Shaping a minibinder against a bacterial SRPBCC family protein

The starting design was a 71-residue minibinder that laid its first two helices and the following loop against its target, a bacterial SRPBCC family protein.

Target sequence: MRANTEHVTINVDHRHLFAFLADPGNLPKWAVGFCRAIRRDGDRWFVQTPQGEVAIRYLTNPNLGTIDFYISLGPGIEVAAFSRIMPNGNGSEYVFTQFQASSISDDVFEAQVRALKEELVVLRALMHAQAACPA

Starting binder: MTENQYVAKAALKVARMGRAEDPAGAEARIRDILPYFDRDDIREMLAYAREQDQSDENVRFLIRIIERVLS

Co-folded model of the target and the binder:
Amino acid sequence: MRANTEHVTINVDHRHLFAFLADPGNLPKWAVGFCRAIRRDGDRWFVQTPQGEVAIRYLTNPNLGTIDFYISLGPGIEVAAFSRIMPNGNGSEYVFTQFQASSISDDVFEAQVRALKEELVVLRALMHAQAACPA
Amino acid sequence: MTENQYVAKAALKVARMGRAEDPAGAEARIRDILPYFDRDDIREMLAYAREQDQSDENVRFLIRIIERVLS
């Protein structure tokens, strides 16, 4: 299965970054190519994407800094993305690995890769702006 | 490109994905991220948007939103 890994250095405390990323309500703020909206239904989360609504499940471990995303594309079709927030001095390093679902063409996957690169820059900008604003 | 220019580019992507079908929703998404940024950051985003193709309705849509925030 084809994979792509991206990383970004973000100059905010790793626990702050984890708290932001672990909250599914924040997904539309940074994952702008994937997430048009997110809604909660009981214990489940649903994301409106350009290709329709999908279910998403977060599996988090704050002690390890891991956030795993499980996305249901339909009956019997699930794709995962794996991510980790690591300390980097007083800041953070964020690593994100995505996989090409078997139903996704190479062209669509390459567009998803480009979108992820931009989304991680947006994430960094939001976090840096938030850290500067209270001062 | 600066970080603020990437944010403006992302906002333009939001408009391109959703303005035609749900202009109020697209505007709400753009307005949800702008409060993270100070006015100088937002002015940089406006300058970026004004450098883009003004015949594109999505560019004009983004400019109007930013101008209302700065007003």

Every structure and outcome described here is a computed prediction, with no experiment behind it.

On binder helix 1, Glu3 formed a salt bridge with target Arg124, Lys9 and Lys13 with target Glu118, and Glu21 with target Arg36. Along the same helix, Tyr6 lay against target Val121, Ala10 and Val14 against target Val32, and Met17 against target Arg36 and Pro50. From binder helix 2, Arg29 hydrogen-bonded to the target backbone, while Ile33 and Tyr36 joined the loop residue Phe37 around target Leu126. Each candidate was made from the best design so far, and all replacements refer to the binder.

1. Ala10→Met/Phe37→Leu was strongly disfavored by the calculation relative to the starting design. Binder Ala10 had rested on target Val32, and Phe37 had covered target Ala125, Leu126 and Ala129. The candidate could not be placed reliably on the target. Methionine may have crowded a tight spot, or leucine may have covered less than the ring did.

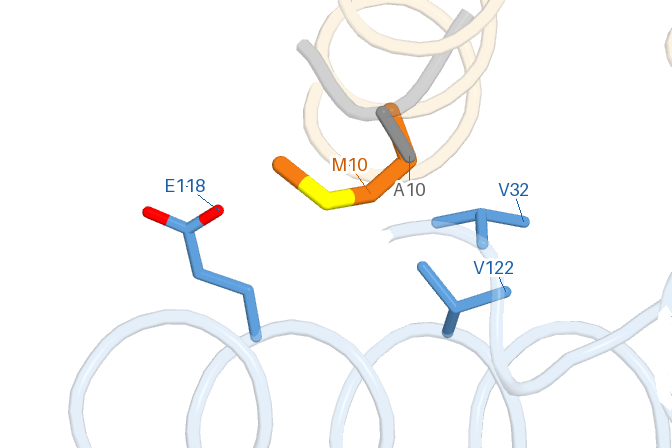
Ala10→Met near target Val32, Glu118 and Val122, with the old side chain gray, the new one orange and target residues blue. In every panel, a dashed line is a polar contact in that particular model; a bond that most other predictions lack is treated as absent in the text.

2. Arg29→Val/Phe37→Gly underperformed the starting design in silico by a wide margin. Binder Arg29 had hydrogen-bonded to the backbone of target Pro28, Cys35 and Arg36, which a valine side chain cannot do, and glycine removed the loop's aromatic ring altogether. No dependable binding arrangement emerged, and either loss could have been responsible.

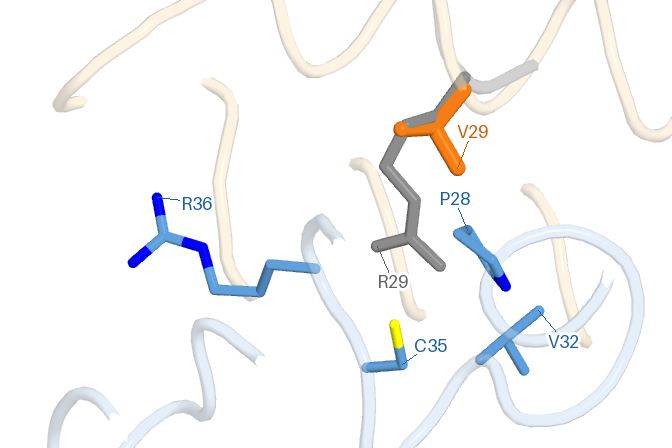
Arg29→Val, overlaid on the earlier design's pose, with target Pro28, Val32, Cys35 and Arg36.

3. The calculation heavily disfavored Glu21→Trp/Tyr36→Asp. Tryptophan lay against target Arg36 and Gln48 but gave up the salt bridge to that arginine. Aspartate hydrogen-bonded to target Gln130 but lacked tyrosine's contact with target Leu126, which binder Ile33 also lost. The new contacts were apparently a poor trade for a charge pair and cover over a hydrophobic residue.

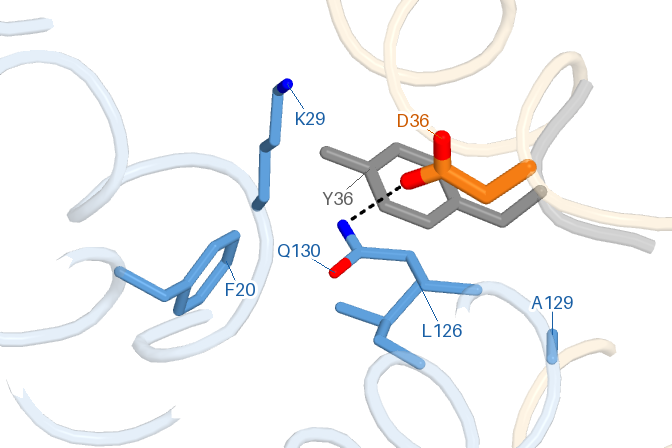
Tyr36→Asp among target Phe20, Lys29, Leu126, Ala129 and Gln130.

4. Met17→Glu/Asp38→Ser outperformed the starting design in silico, and both replacements were carried forward. Where methionine had rested against target Arg36 and Pro50, glutamate stayed on the arginine and formed a salt bridge with it. Binder Lys13 exchanged its bridge to target Glu118 for contact with target Gly33. The new charge pair is a plausible source of the gain, since binder position 38 had no lasting target contact before or after, but the replacements were not tried separately.

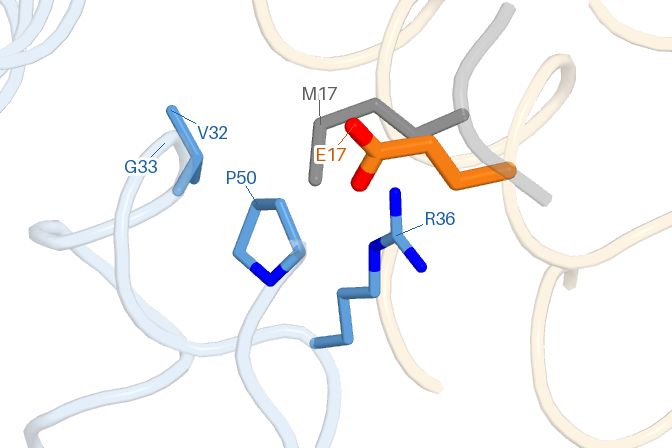
Met17→Glu beside target Val32, Gly33, Arg36 and Pro50.

5. Val7→Met was sharply disfavored by the calculation against the new best design so far. On helix 1, valine had only grazed target Val122 and Ala125, whereas methionine pressed against target Val122 and Leu126. Nearby contacts shifted, and binder Tyr6 came away from target Glu118. The added bulk may have disturbed the seating of the helix.

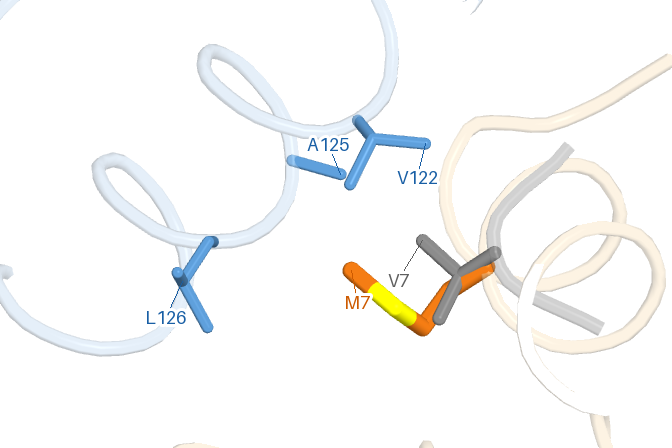
Val7→Met facing target Val122, Ala125 and Leu126.

6. With Glu17→Ile, the design greatly underperformed in silico. Isoleucine still touched target Arg36 but could not pair with its charge, and binder Asp32 lost a salt bridge to target Lys29. Although binder Lys13 regained its bridge to target Glu118, the result suggested that position 17 was better served by a flexible polar side chain than by a branched hydrophobic one.

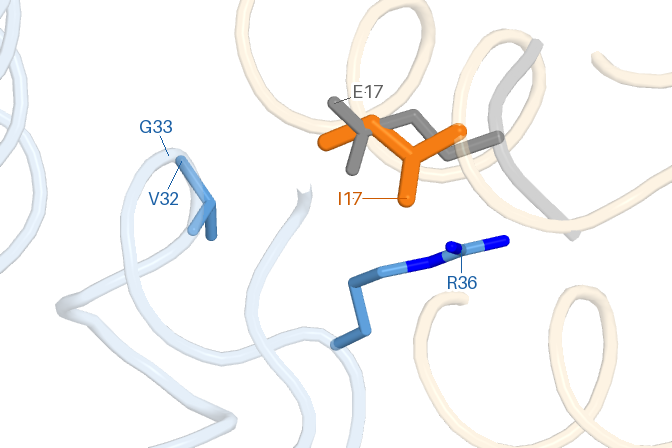
Glu17→Ile with target Val32, Gly33 and Arg36.

7. Glu3→Ala/Arg29→Trp was strongly disfavored by the calculation. Alanine removed the acid that had paired with target Arg124, and tryptophan put a rigid ring system where arginine had donated hydrogen bonds to the target backbone. The binder's position became uncertain, leaving no trustworthy new contacts to examine.

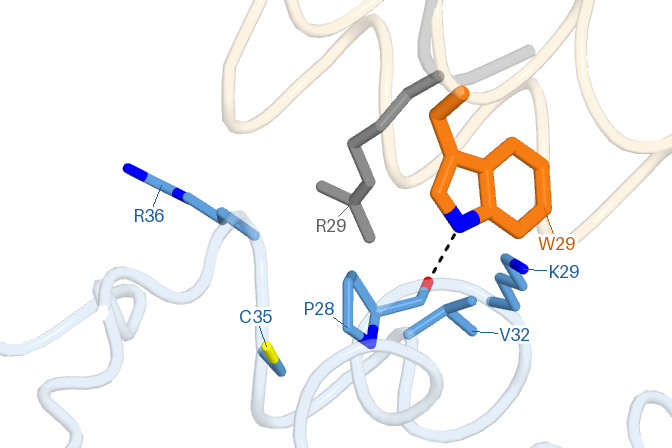
Arg29→Trp near target Pro28, Lys29, Val32, Cys35 and Arg36.

8. Ala10→Val underperformed the best design so far in silico by a large amount. Valine kept alanine's contact with target Val32 and added target Val122, but binder Lys9 lost its salt bridge to target Glu118, and binder Lys13 left target Val32 and Gly33. A small residue here probably let helix 1 sit close enough for its neighbors to reach their partners.

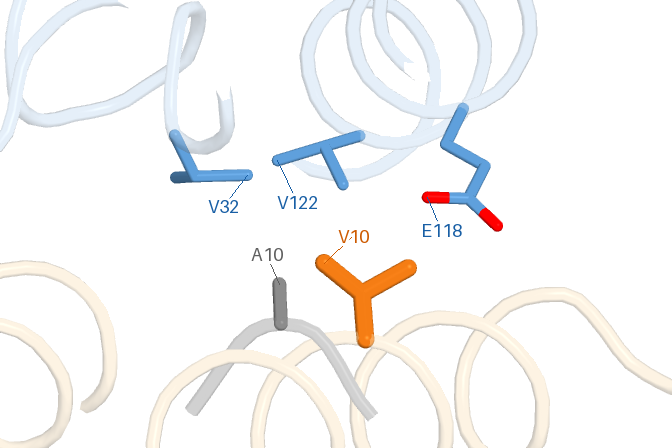
Ala10→Val beside target Val32, Glu118 and Val122.

9. Glu17→Ala/Phe37→Tyr was heavily disfavored by the calculation. Alanine touched target Arg36 without the salt bridge. Tyrosine retained only target Ala129 from the patch phenylalanine had covered, perhaps because its hydroxyl was hard to accommodate on that nonpolar surface. Both sites lost interactions, so their shares of the damage were unclear.

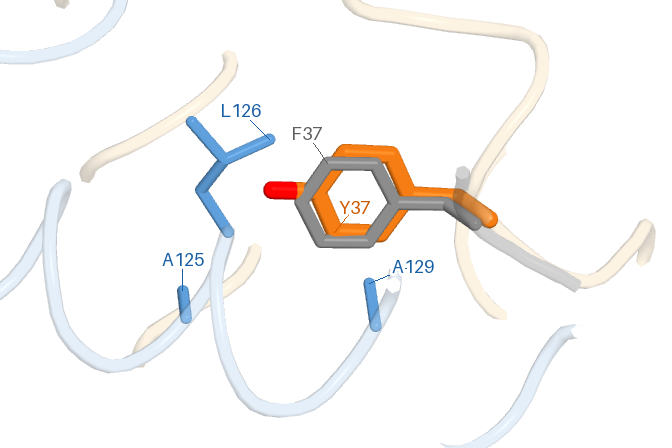
Phe37→Tyr with target Ala125, Leu126 and Ala129.

10. In silico, Tyr6→Arg/Tyr36→Leu underperformed severely. Binder Tyr6 had lain across target Glu118 and Val121, and binder Tyr36 across target Leu126, Ala129 and Gln130. With both rings gone, the prediction did not settle on a convincing complex, possibly because neither substitute offered the same broad, flat surface.

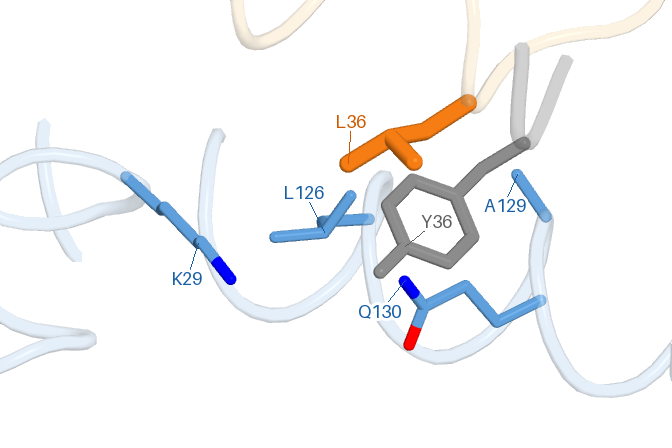
Tyr36→Leu near target Lys29, Leu126, Ala129 and Gln130.

11. The calculation strongly disfavored Lys13→Ala/Tyr36→Leu. Alanine removed the long side chain that had reached target Val32 and Gly33, and again no reliable placement was found. Sharing Tyr36→Leu with the previous candidate cast suspicion on the leucine, although it was never tried alone.

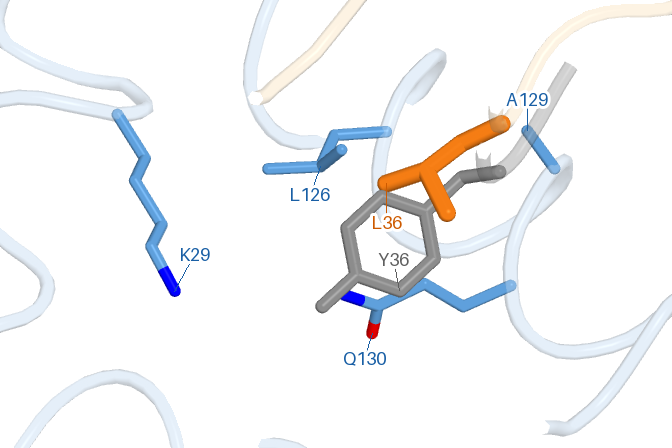
Target Lys29, Leu126, Ala129 and Gln130 around the Tyr36→Leu replacement.

12. Phe37→Ile greatly underperformed in silico. Without the ring over target Ala125, Leu126 and Ala129, the binder had no well-defined position on the target. Because isoleucine is also hydrophobic, this single replacement suggested that the patch depended on phenylalanine's shape and reach as well as its nonpolar character.

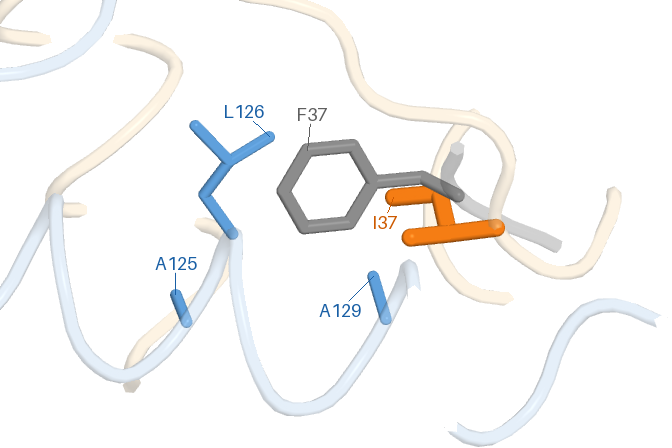
Phe37→Ile, superimposed on the earlier design's pose, with target Ala125, Leu126 and Ala129.

13. Glu17→Gln was favored by the calculation and became part of the best design so far. Glutamine gave up the salt bridge to target Arg36 but stayed against that residue and hydrogen-bonded to the backbone of target Val32. Binder Lys13 recovered its bridge to target Glu118, and binder Val14 returned to target Val32. Unlike a carboxylate, an amide can donate hydrogen bonds, which may have mattered more here than charge.

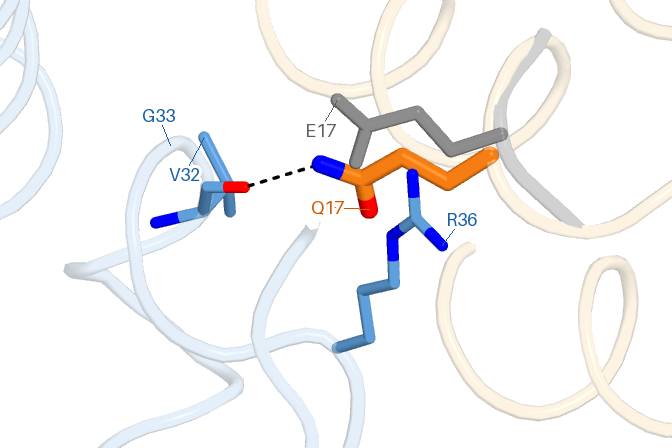
Glu17→Gln beside target Val32, Gly33 and Arg36.

14. Ile33→Phe/Tyr36→Lys underperformed that design in silico by a wide margin. Isoleucine had touched target Lys29 and Leu126, yet the larger phenylalanine found no consistent partner. The new lysine kept target Gln130 but let go of target Leu126 and Ala129. Helix 2 thus lost much of its hydrophobic contact, a likely reason for the decline.

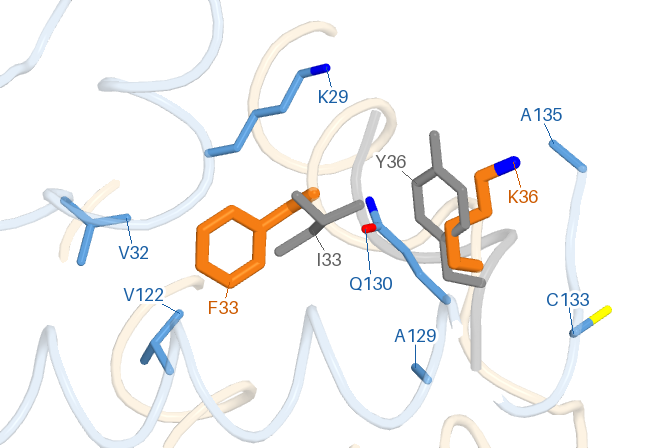
Ile33→Phe/Tyr36→Lys with target Lys29, Val32, Val122, Ala129, Gln130, Cys133 and Ala135.

15. Phe37→Trp was sharply disfavored by the calculation. Tryptophan covered target Ala125, Leu126 and Ala129 as phenylalanine had, so its own contacts did not explain the result. Binder Asp32 and Ile33 both lost interactions with target Lys29, hinting that the bigger ring displaced helix 2.

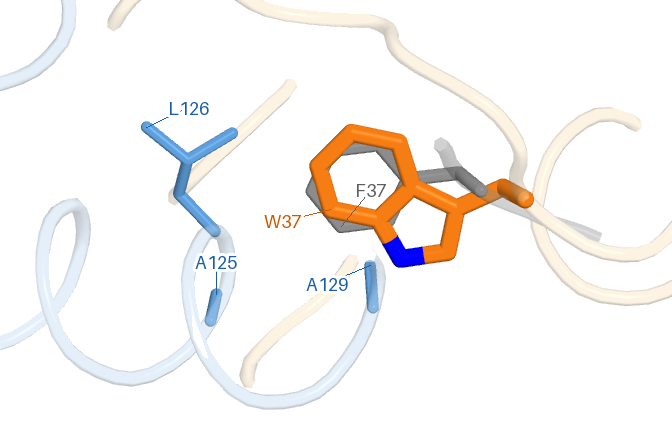
Phe37→Trp facing target Ala125, Leu126 and Ala129.

16. Glu3→Asp/Arg29→Gln outperformed the best design so far in silico, and both replacements were kept. Aspartate preserved the salt bridge to target Arg124. Glutamine retained the backbone hydrogen bonds to target Pro28 and Cys35, though not to target Arg36, which now formed a salt bridge with binder Glu21. Removing a positive charge beside that arginine may have eased repulsion, but the shorter acid at position 3 could also have contributed.

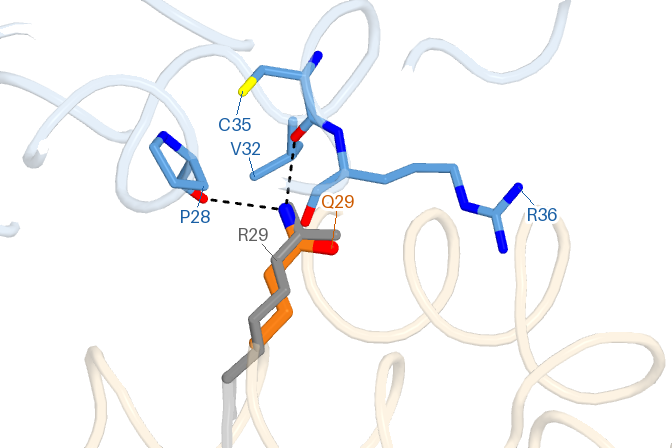
Arg29→Gln among target Pro28, Val32, Cys35 and Arg36.

17. Val7→Asp/Gln29→Ile was strongly disfavored by the calculation against the updated design. Aspartate brought a charge next to the nonpolar target residues Val122 and Ala125, while isoleucine's side chain could not supply glutamine's hydrogen bonds to the target backbone. Either mismatch might explain why no credible docking arrangement was predicted.

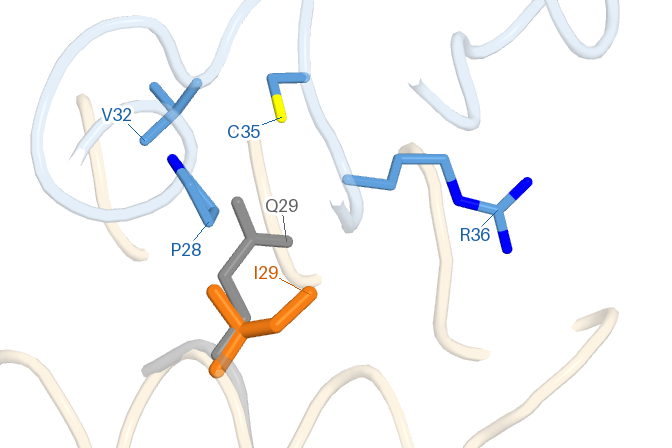
Gln29→Ile, laid over the earlier design's pose, with target Pro28, Val32, Cys35 and Arg36.

18. The candidate carrying Val7→Leu/Asp32→Gln underperformed severely in silico. Leucine made fuller contact with target Val122, and glutamine stayed on target Lys29 while adding a hydrogen bond to the backbone of target Pro28. However, binder Asp3 lost its packing against target Val121, as did binder Tyr6 and Lys9 against target Glu118. This echoed Val7→Met and suggested crowding at position 7, without ruling out a cost from the glutamine.

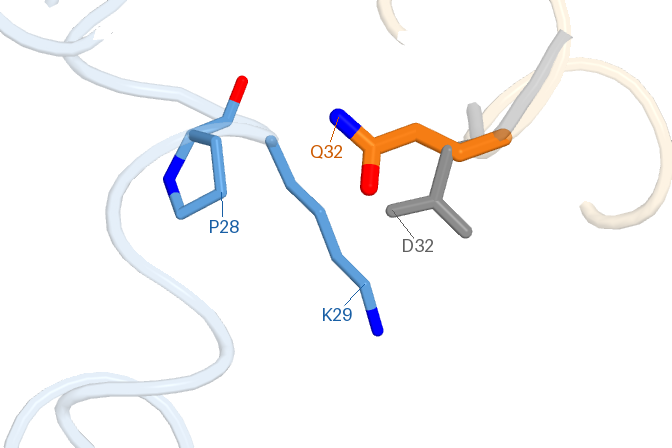
Asp32→Gln beside target Pro28 and Lys29.

19. Tyr6→Arg/Ile33→Val was disfavored by the calculation. Arginine kept tyrosine's contact with target Val121 but not with target Glu118, despite their opposite charges, and binder Lys9 lost its salt bridge to that glutamate. Valine preserved isoleucine's contacts with target Lys29 and Leu126. The visible losses therefore lay on helix 1, though neither replacement was isolated.

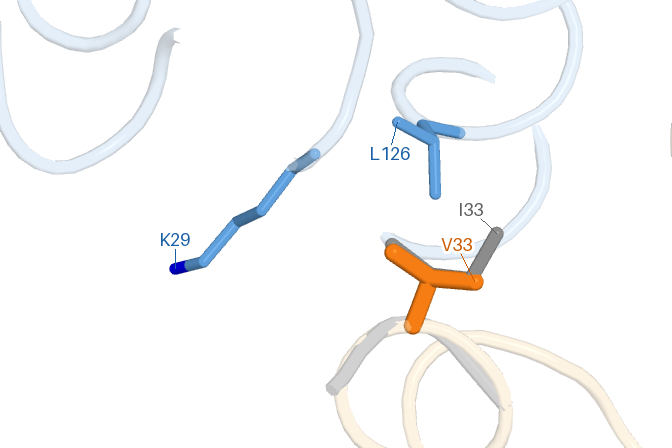
Ile33→Val with target Lys29 and Leu126.

The best design overall was candidate 16, which far outperformed the starting design in silico. Its net replacements were Glu3→Asp/Met17→Gln/Arg29→Gln/Asp38→Ser, and its interface was predicted with confidence.

Final binder: MTDNQYVAKAALKVARQGRAEDPAGAEAQIRDILPYFSRDDIREMLAYAREQDQSDENVRFLIRIIERVLS

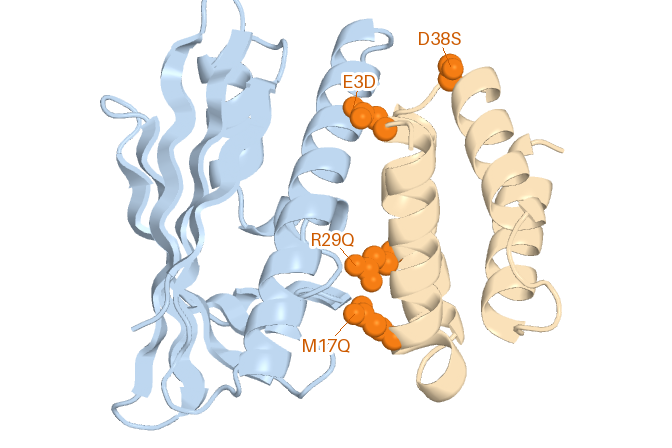
The whole final complex, with the target pale blue, the binder pale orange and side chains that differ from the start as orange spheres.

For this target, the predictions favor a closely fitted hydrophobic cluster around target Leu126, built from binder Ile33, Tyr36 and Phe37. Phenylalanine at position 37 is the clearest preference, since isoleucine and tryptophan each did much worse as lone replacements. The case for Ile33 and Tyr36, and for binder Tyr6 on target Glu118 and Val121, rests on paired replacements.

Along the target stretch from Pro28 to Arg36, the predictions favor neutral side chains that can hydrogen-bond to backbone: glutamine at binder position 17 and, with less direct evidence, at 29. Complementary charges complete the modelled interface, with binder Asp3 facing target Arg124, binder Lys9 and Lys13 facing target Glu118, and binder Glu21 facing target Arg36.

The calculations argue against hydrophobic replacements at binder positions 17 and 29, against giving up the aromatic rings, and against enlarging binder Val7 or Ala10, where new local contacts came at the expense of others along the helix.